The starting design is a 93-residue minibinder that lays a strand and a helix against its target, a DUF3192 domain-containing protein from Cyanobacteriota.

Target sequence: MVAGGSVLALAALLISPNINPDQAQEAEAFTCIRQEQPKSLVSRDQVKKLLDTDLQAPKATVQEFLHAPYCVLSPGKTEAGLPAEREAYPLEFDPQTWLVVLYDGDRYVGYDFRFR

Starting design: SEEEEEEEVEDENGNRYRVRIIRRGDRIRIFMEMRGSKGIDAKSIYDSKTDVFVIRPRPRAPIPEDDYFEYIMEAVRDMPEMLKKILKRLEQQ

Predicted complex (target, then binder):
């Protein structure tokens, strides 16, 4: 009931799966493609600092306080739909949850949380 | 053949959700859009094929720095709880 008729054509473009619907979303599964630091964990203070960091900050600035990630994930997408490199940091206070940091080149462009 | 269902729900913390459930064979994908009571919006995707739930929380408007971390982490807590309720309901169907 929530989908409006005036947005159907645009929603079909936005909601429609990739032309290959059986593979596109699965290819973006949150799987490590390169291990970096197997013991990487981030504290509540480090997560708070990341959340307080302005978007477009240099990657080096972010990594200075987050240090090496647990792993690099397959590329993800920004809110604008552009490819982004993703680095995963298990949370010290909930290691089954990963903070996922997104970069466009050397710029910090966002974050996600991966659960389980 | 793909089946799609939409619903709107609210949790005990006042967050409102628009939930879209897409079934294709044994695969279930759940898309949730949350409008949080404390000004955090969030979008999330669950896919039974990978059993992965991803949450992208974002403030609706600027939030004071002292509250931002707490409000984001509350959203990260609340959305998985809603997902669990939805999955439990689907198992009983």
């Amino acid at each position: 009931m929530v989908a409006g008729g005036s947005v159907l054509a645009l929603a079909a473009l936005l909601i429609s799966p990739n032309i290959n619907p059986d593979q596109a979303q699965e290819a973006e599964a949150f799987t490590c493609i390169r291990q970096e630091q197997p013991k990487s964990l981030v504290s509540r203070d480090q997560v708070k600092k990341l959340l307080d960091t302005d978007l477009q900050a240099p990657k080096a600035t972010v990594q200075e306080f987050l240090h090496a990630p647990y792993c690099v994930l397959s590329p993800g997408k920004t809110e604008a739909g552009l490819p982004a490199e993703r680095e995963a940091y298990p949370l010290e206070f909930d290691p089954q949850t990963w903070l996922v940091v997104l970069y466009d080149g050397d710029r910090y462009v966002g974050y996600d949380f991966r659960f389980r | 053949s793909e089946e799609e269902e939409e619903e709107e729900v609210e949790d005990e913390n006042g967050n409102r959700y628009r939930v879209r459930i897409i079934r294709r064979g044994d695969r279930i994908r759940i898309f949730m859009e949350m409008r949080g009571s404390k000004g955090i919006d969030a979008k999330s995707i669950y896919d039974s094929k990978t059993d992965v739930f991803v949450i992208r929380p974002r403030p609706r408007a600027p939030i004071p720095e002292d509250d931002y971390f707490e409000y984001i982490m509350e959203a990260v807590r609340d959305m998985p709880e809603m997902l669990k309720k939805i999955l439990k309901r689907l198992e009983q169907q």

The binder's fifth strand, from Val52 to Arg58, pairs through backbone hydrogen bonds with the target strand that runs from Tyr111 to Phe115. The binder's helix lies alongside, meeting target helix residues Arg44, Val47, Lys48 and Leu51 and the rings of Phe93, Phe113 and Phe115. All structures and effects on binding described here are computed predictions, not measurements. Each variant is compared with the parent sequence, the best design up to that point.

Problem: What happens to predicted binding when the binder carries Glu33→Lys?

Solution: It probably stays level. Glu33, in the binder's third strand, has no consistent contact with the target, and lysine only grazes target Ile19. The pose shifts and binder Ile45 meets target Ala24, but the parent sequence stands.

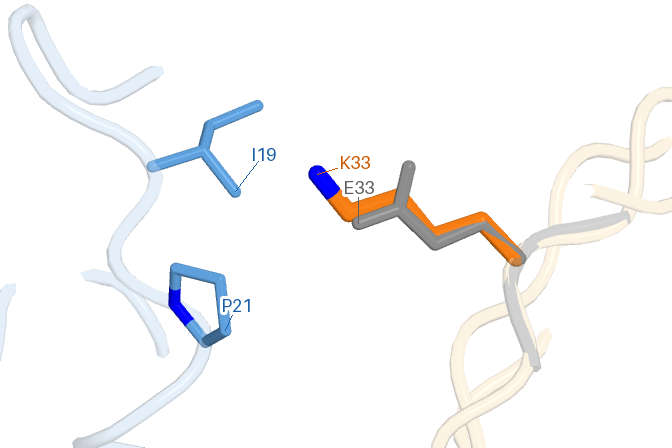
Glu33→Lys near target Ile19 and Pro21, with the old binder overlaid on the new pose, the old side chain gray, the new one orange and target residues blue. In every panel, a dashed line is a polar contact in that particular model; the text counts only contacts that most of the models share.

Problem: Is Phe69→Glu expected to improve binding, or is it a liability?

Solution: It is a severe predicted liability and is rejected. On the binder's helix, Phe69 rests against target Arg44, Val47 and Lys48. Glutamate keeps only Arg44, with which it forms a salt bridge. As the pose moves, binder Arg58 and Tyr68 lose their hydrogen bonds to target Tyr111, and binder Met73 leaves target Phe113. An ion pair apparently cannot replace a broad nonpolar surface here.

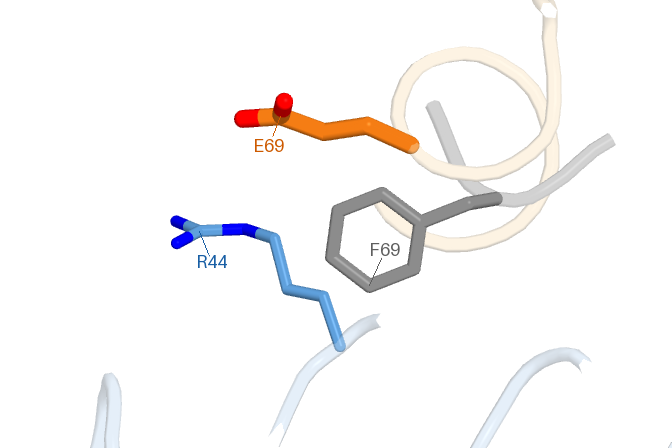
Phe69→Glu beside target Arg44, with the old binder overlaid on the new pose.

Problem: Would the Arg29→Asn variant be predicted to bind less well than the parent sequence?

Solution: No, about as well, and the parent sequence is retained. Neither side chain at this third-strand position holds a lasting contact with the target. A shift in pose brings binder Ile45 to target Gln23 and binder Lys84 to target Phe115, without evident benefit.

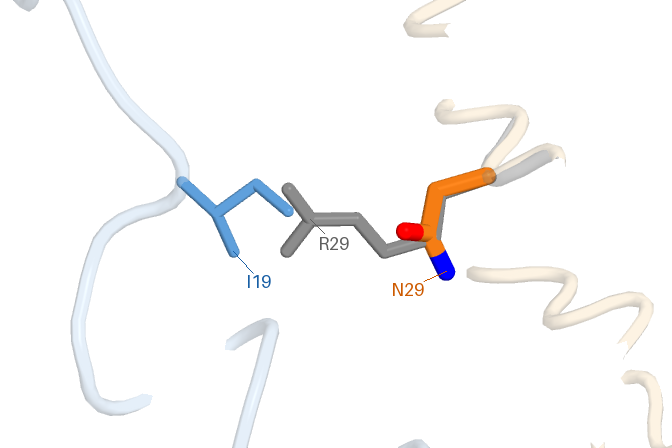
Arg29→Asn and target Ile19, with the old binder overlaid on the new pose.

Problem: Does Arg56→Tyr tend to improve or spoil modelled binding?

Solution: It spoils modelled binding badly and is discarded. From the pairing strand, Arg56 forms a salt bridge with target Asp112, lies against Glu79 and hydrogen-bonds to the backbone of Lys77. Tyrosine merely rests on Asp112, and binder Arg58 also loses its hydrogen bond to the target's Tyr111 backbone. This acidic patch seems to call for a long, positively charged hydrogen-bond donor.

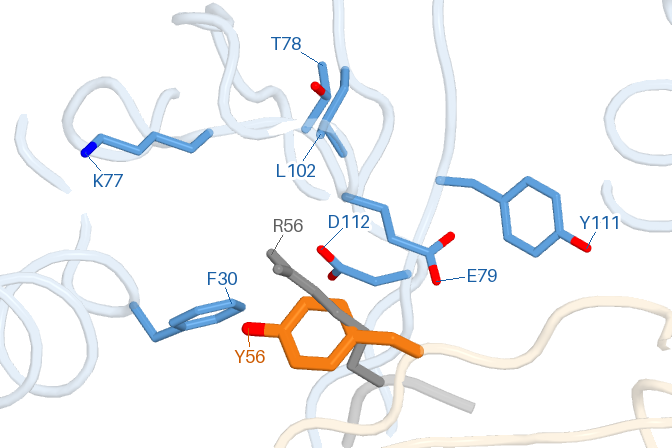
Arg56→Tyr among target residues including Lys77, Glu79 and Asp112.

Problem: How does predicted binding respond to Phe69→Leu?

Solution: It probably deteriorates, so Phe69 stays. Leucine preserves the contacts with target Arg44 and Val47 but no longer reaches Lys48. The loss is milder than with glutamate, which suggests that nonpolar character helps, while the larger, flat ring covers this stretch of target helix best.

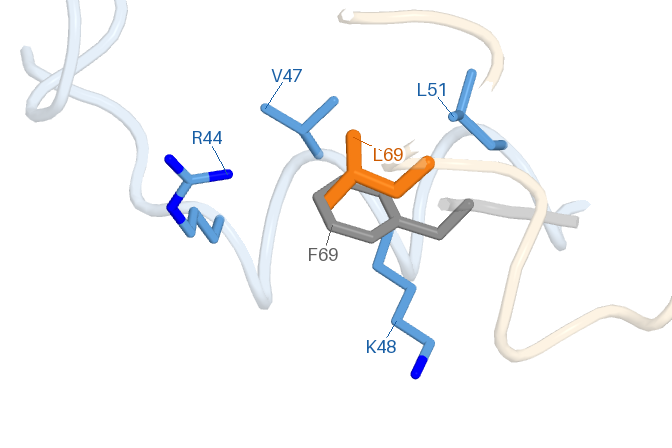
Phe69→Leu facing target Arg44, Val47, Lys48 and Leu51.

Problem: Is Arg20→Glu a predicted improvement or a liability?

Solution: Neither; it is neutral in the prediction and is not kept. Arg20, in the binder's second strand, has no regular partner on the target, whereas glutamate touches target Asn18 and hydrogen-bonds to its backbone. The altered pose also adds a salt bridge from binder Arg27 to target Glu28 and sets binder Phe31 on target Ile19. These peripheral contacts seem to count for little.

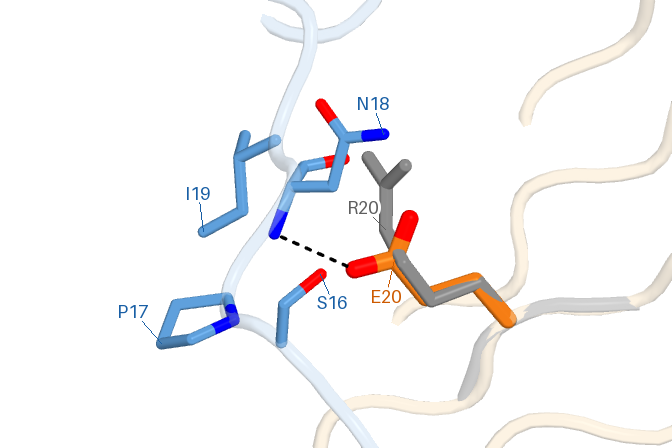
Arg20→Glu near target Ser16, Pro17, Asn18 and Ile19, with the old binder overlaid on the new pose.

Problem: Would the Val52→Glu variant be expected to bind less well than the parent sequence?

Solution: No, it is predicted to bind better, and it becomes the parent sequence. At the start of the pairing strand, Val52 lies against target Phe30 and Arg114. Glutamate keeps both contacts and adds a salt bridge to Arg114. An acid suits this basic neighbourhood, but the pose also moves, so the gain need not come from the charge.

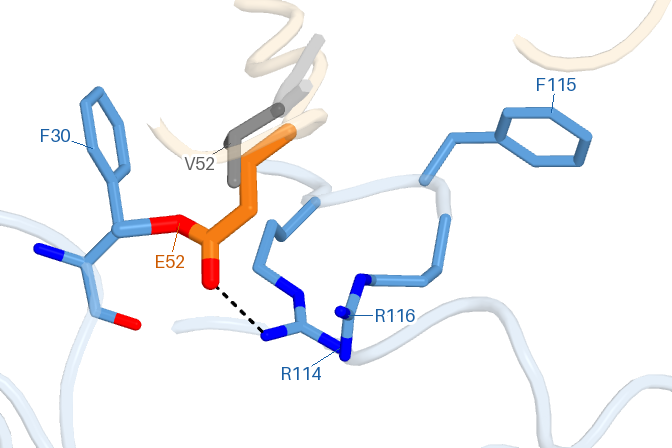
Val52→Glu with target Phe30, Arg114, Phe115 and Arg116.

Problem: Does Phe53→Met tend to improve or spoil predicted binding?

Solution: It tends to improve predicted binding and is carried forward alongside Glu52. Phe53, in the pairing strand, both shares a backbone hydrogen bond with target Phe115 and presses against that residue. Methionine keeps the hydrogen bond but loses the packing in this model. The contacts do not explain the gain, though a flexible side chain may let the strands settle together more easily.

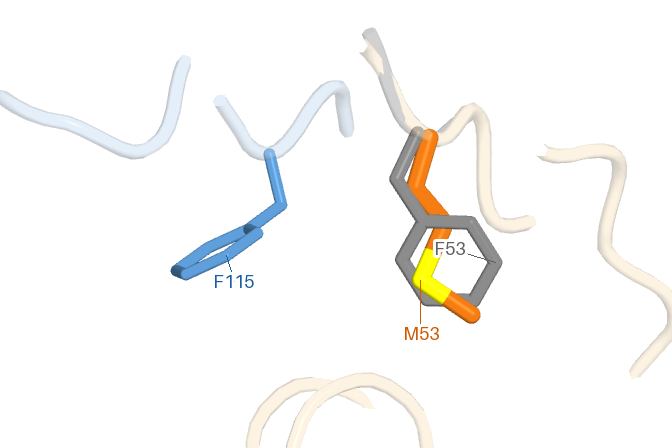
Phe53→Met beside target Phe115.

Problem: What happens to modelled binding when the binder carries Pro57→Arg?

Solution: It probably deteriorates sharply, and the edit is dropped. Pro57, late in the pairing strand, sits on target Phe113, while arginine only brushes Tyr111. The binder shifts, gaining some contacts with target Ala27 and Phe115. However, binder Arg58 loses its bonds to target Tyr111 and Asp112, and binder Phe69 leaves target Leu51. A long, charged side chain likely fits poorly here and unsettles its neighbours.

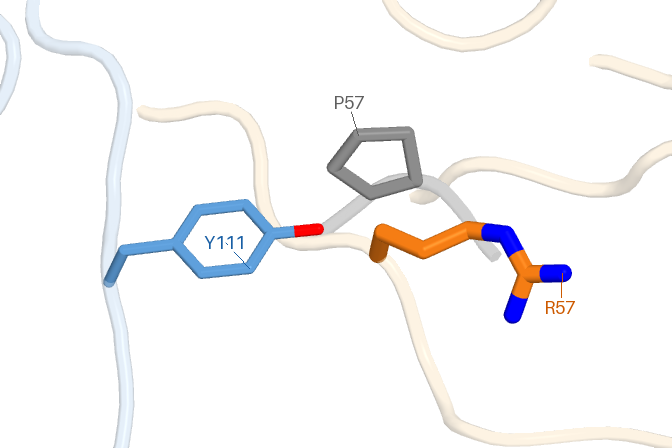
Pro57→Arg near target Tyr111, with the old binder overlaid on the new pose.

Problem: Is Val54→Leu + Tyr68→Lys expected to improve binding, or is it a liability?

Solution: It improves predicted binding, and both edits enter the parent sequence. In the pairing strand, Leu54 touches target Phe30 and Asp112, just as valine does. On the helix, Lys68 gives up tyrosine's hydrogen bond to target Tyr111 but stays against Leu51, hydrogen-bonds to its backbone and forms a salt bridge with target Asp52. Lysine's nonpolar stem and charged tip suit that spot, but because the edits arrive together, neither can be credited alone.

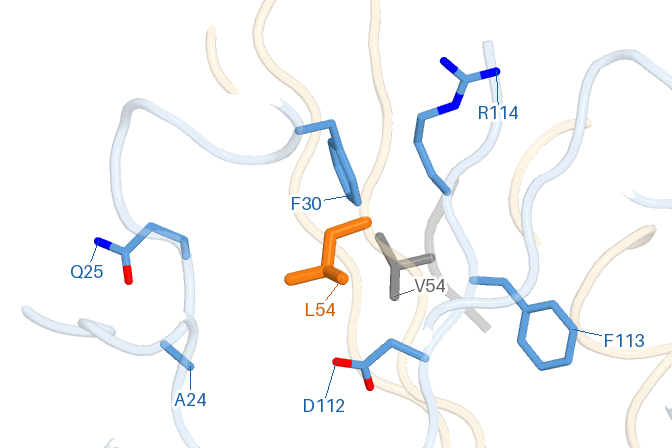
Val54→Leu among target residues including Phe30, Asp112 and Phe113.

Problem: Would the Glu4→Ile + Phe31→Tyr variant be predicted to bind less well than the parent sequence?

Solution: No, about as well, and neither edit is adopted. The positions lie in the binder's first and third strands, and neither engages the target consistently before or after the change, which probably accounts for the level result.

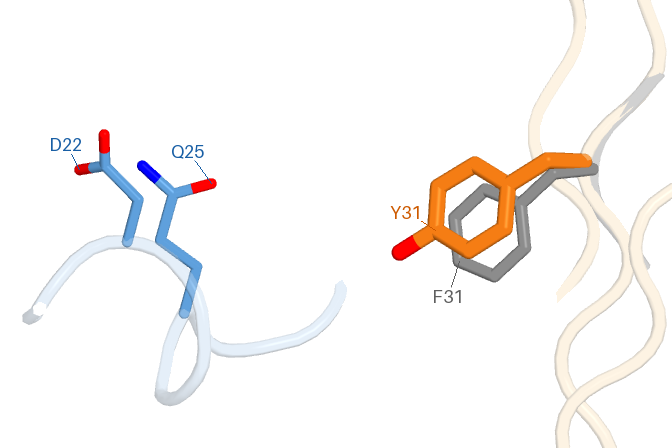
Phe31→Tyr with target Asp22 and Gln25.

Problem: Does Pro57→Ala tend to improve or spoil modelled binding?

Solution: It seems to do neither, so proline remains. Alanine gives up the contact with target Phe113 and scarcely reaches Tyr111, while binder Arg58 settles against Tyr111. Since both alanine and arginine lose Phe113, the earlier setback more likely reflects arginine's bulk or charge than the missing proline contact.

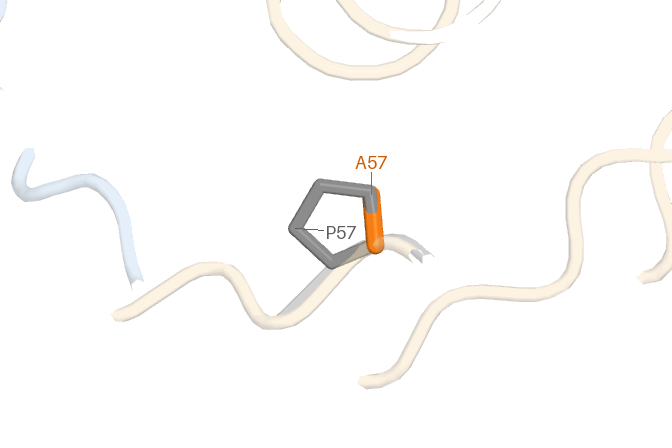
Pro57→Ala, with the old binder overlaid on the new pose and no target residue close enough to be drawn.

Problem: How does predicted binding respond to Leu54→Met?

Solution: It probably stays level, and Leu54 is retained. Methionine meets the same target residues, Phe30 and Asp112. This strand position appears to accept either a branched or an unbranched nonpolar side chain of about this size.

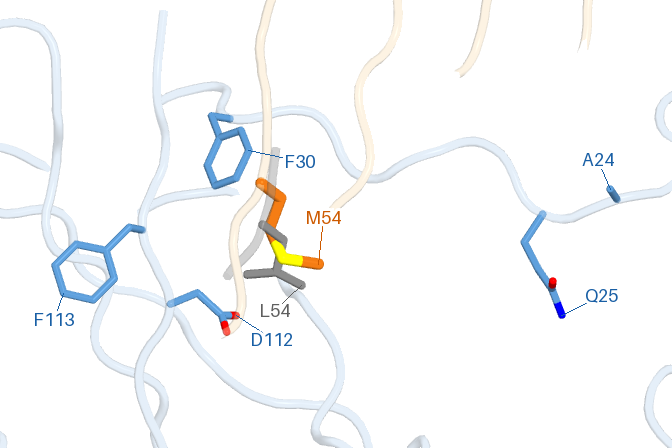
Leu54→Met among target residues including Phe30, Asp112 and Phe113.

Problem: Is Glu52→Leu a predicted improvement or a liability?

Solution: Neither; it is predicted to be neutral, and Glu52 stays. In the current parent sequence, glutamate lies against target Phe30, Arg114 and Arg116 and forms salt bridges with both arginines. Leucine keeps the packing without those bridges, while binder Arg56 gains a salt bridge to target Glu79. A negative charge at binder position 52 therefore looks dispensable.

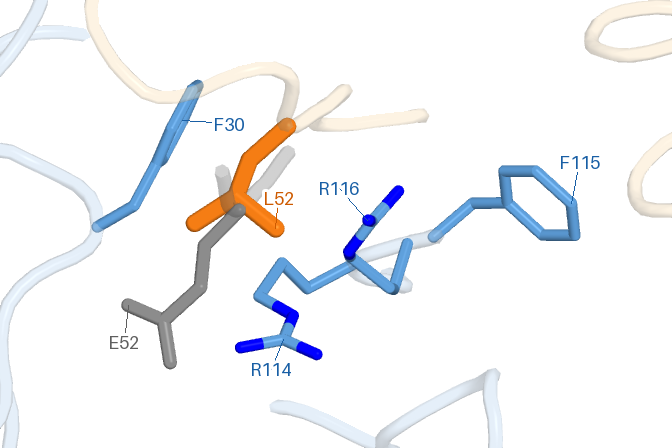
Glu52→Leu with target Phe30, Arg114, Phe115 and Arg116.

Problem: Would the Ile55→Phe + Ile72→Ala variant be expected to bind less well than the parent sequence?

Solution: Yes, it is predicted to bind less well and is set aside. In the pairing strand, Phe55 keeps the backbone hydrogen bond to target Phe113 and adds packing against Thr97 and Phe113. On the helix, Ile72 covers target Leu51 and Phe113, whereas alanine hardly reaches Leu51. Binder Arg56 also leaves target Glu79, and binder Glu65 leaves target Asp52. A gap at position 72 or crowding at 55 could be responsible, and this variant cannot separate them.

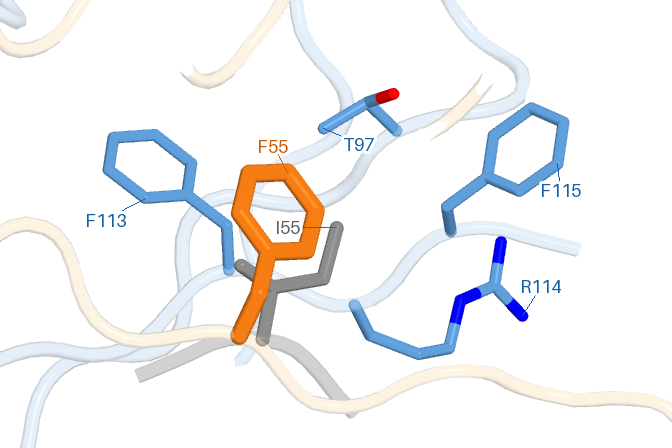
Ile55→Phe with target Thr97, Phe113, Arg114 and Phe115.

Problem: Does Phe31→Tyr on its own tend to improve or spoil predicted binding?

Solution: It seems to do neither, and the parent sequence is unchanged. Phe31, in the third strand, has no dependable contact, while in this shifted pose tyrosine rests on target Ile19 and Ala24. Those contacts are absent when it is paired with Glu4→Ile, so they may be incidental.

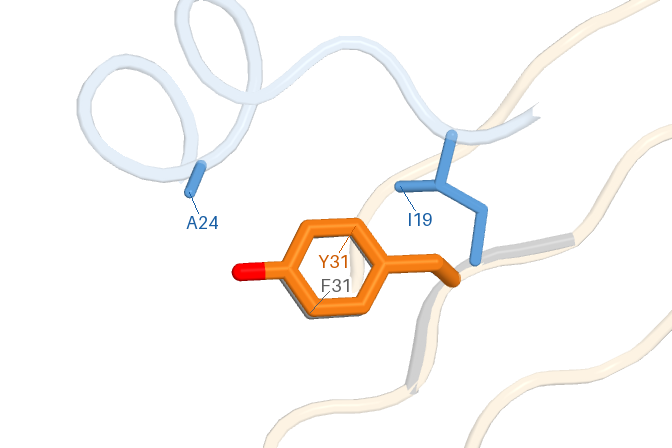
Phe31→Tyr near target Ile19 and Ala24, with the old binder overlaid on the new pose.

Problem: What happens to modelled binding when the binder carries Glu52→Thr?

Solution: It probably stays level, so glutamate is kept. Threonine still touches target Phe30 and Arg116 but loses Arg114 and the salt bridges, while binder Thr50 moves onto Phe30. With leucine and threonine both matching glutamate, the contacts leave the earlier gain over valine unexplained.

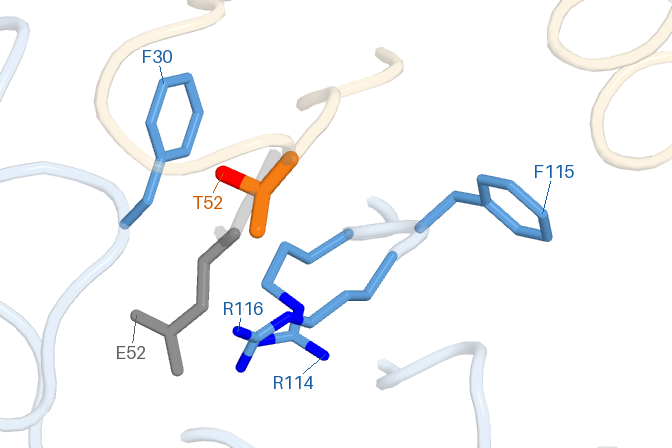
Glu52→Thr with target Phe30, Arg114, Phe115 and Arg116.

The best design overall carries Val52→Glu + Phe53→Met + Val54→Leu + Tyr68→Lys. It is predicted to bind far better than the starting design, and its interface is modelled with confidence.

Final design: SEEEEEEEVEDENGNRYRVRIIRRGDRIRIFMEMRGSKGIDAKSIYDSKTDEMLIRPRPRAPIPEDDKFEYIMEAVRDMPEMLKKILKRLEQQ

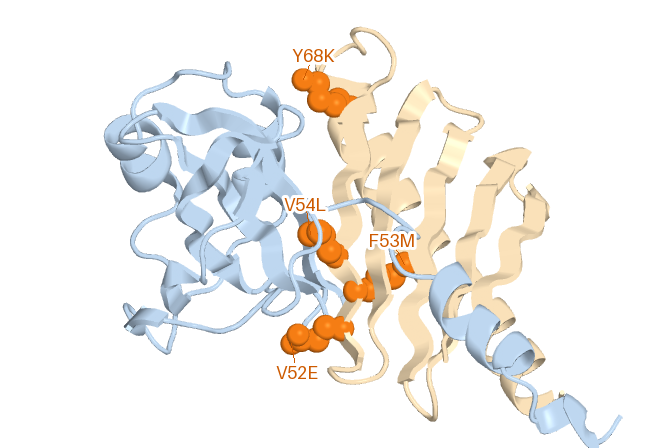
The whole final complex, with the target pale blue, the binder pale orange and the side chains that differ from the start as orange spheres.

For this target, the predictions favor a strand paired with its Tyr111 to Phe115 segment, with backbone hydrogen bonds from binder positions 53 and 55. Along that strand they favor arginine at 56, which joins binder Arg58 at the acidic patch of target Glu79 and Asp112. Methionine is preferred to phenylalanine at 53 and does lie against target Phe115 in the final model. Leucine or methionine serves at 54, compact proline or alanine at 57, and glutamate, leucine or threonine at 52.

On the binder's helix, the predictions favor phenylalanine at 69, against target Arg44, Val47, Lys48, Leu51 and Phe93. Binder Ile72, Met73 and Val76 supply nonpolar cover for target Phe113. Lysine at 68, facing target Leu51 and Asp52, is favored in combination with Leu54.

The predictions argue against glutamate or leucine at 69, tyrosine at 56, arginine at 57, and the combination of Phe55 with Ala72. The edits tried in the binder's first three strands make little predicted difference, even when they add contacts.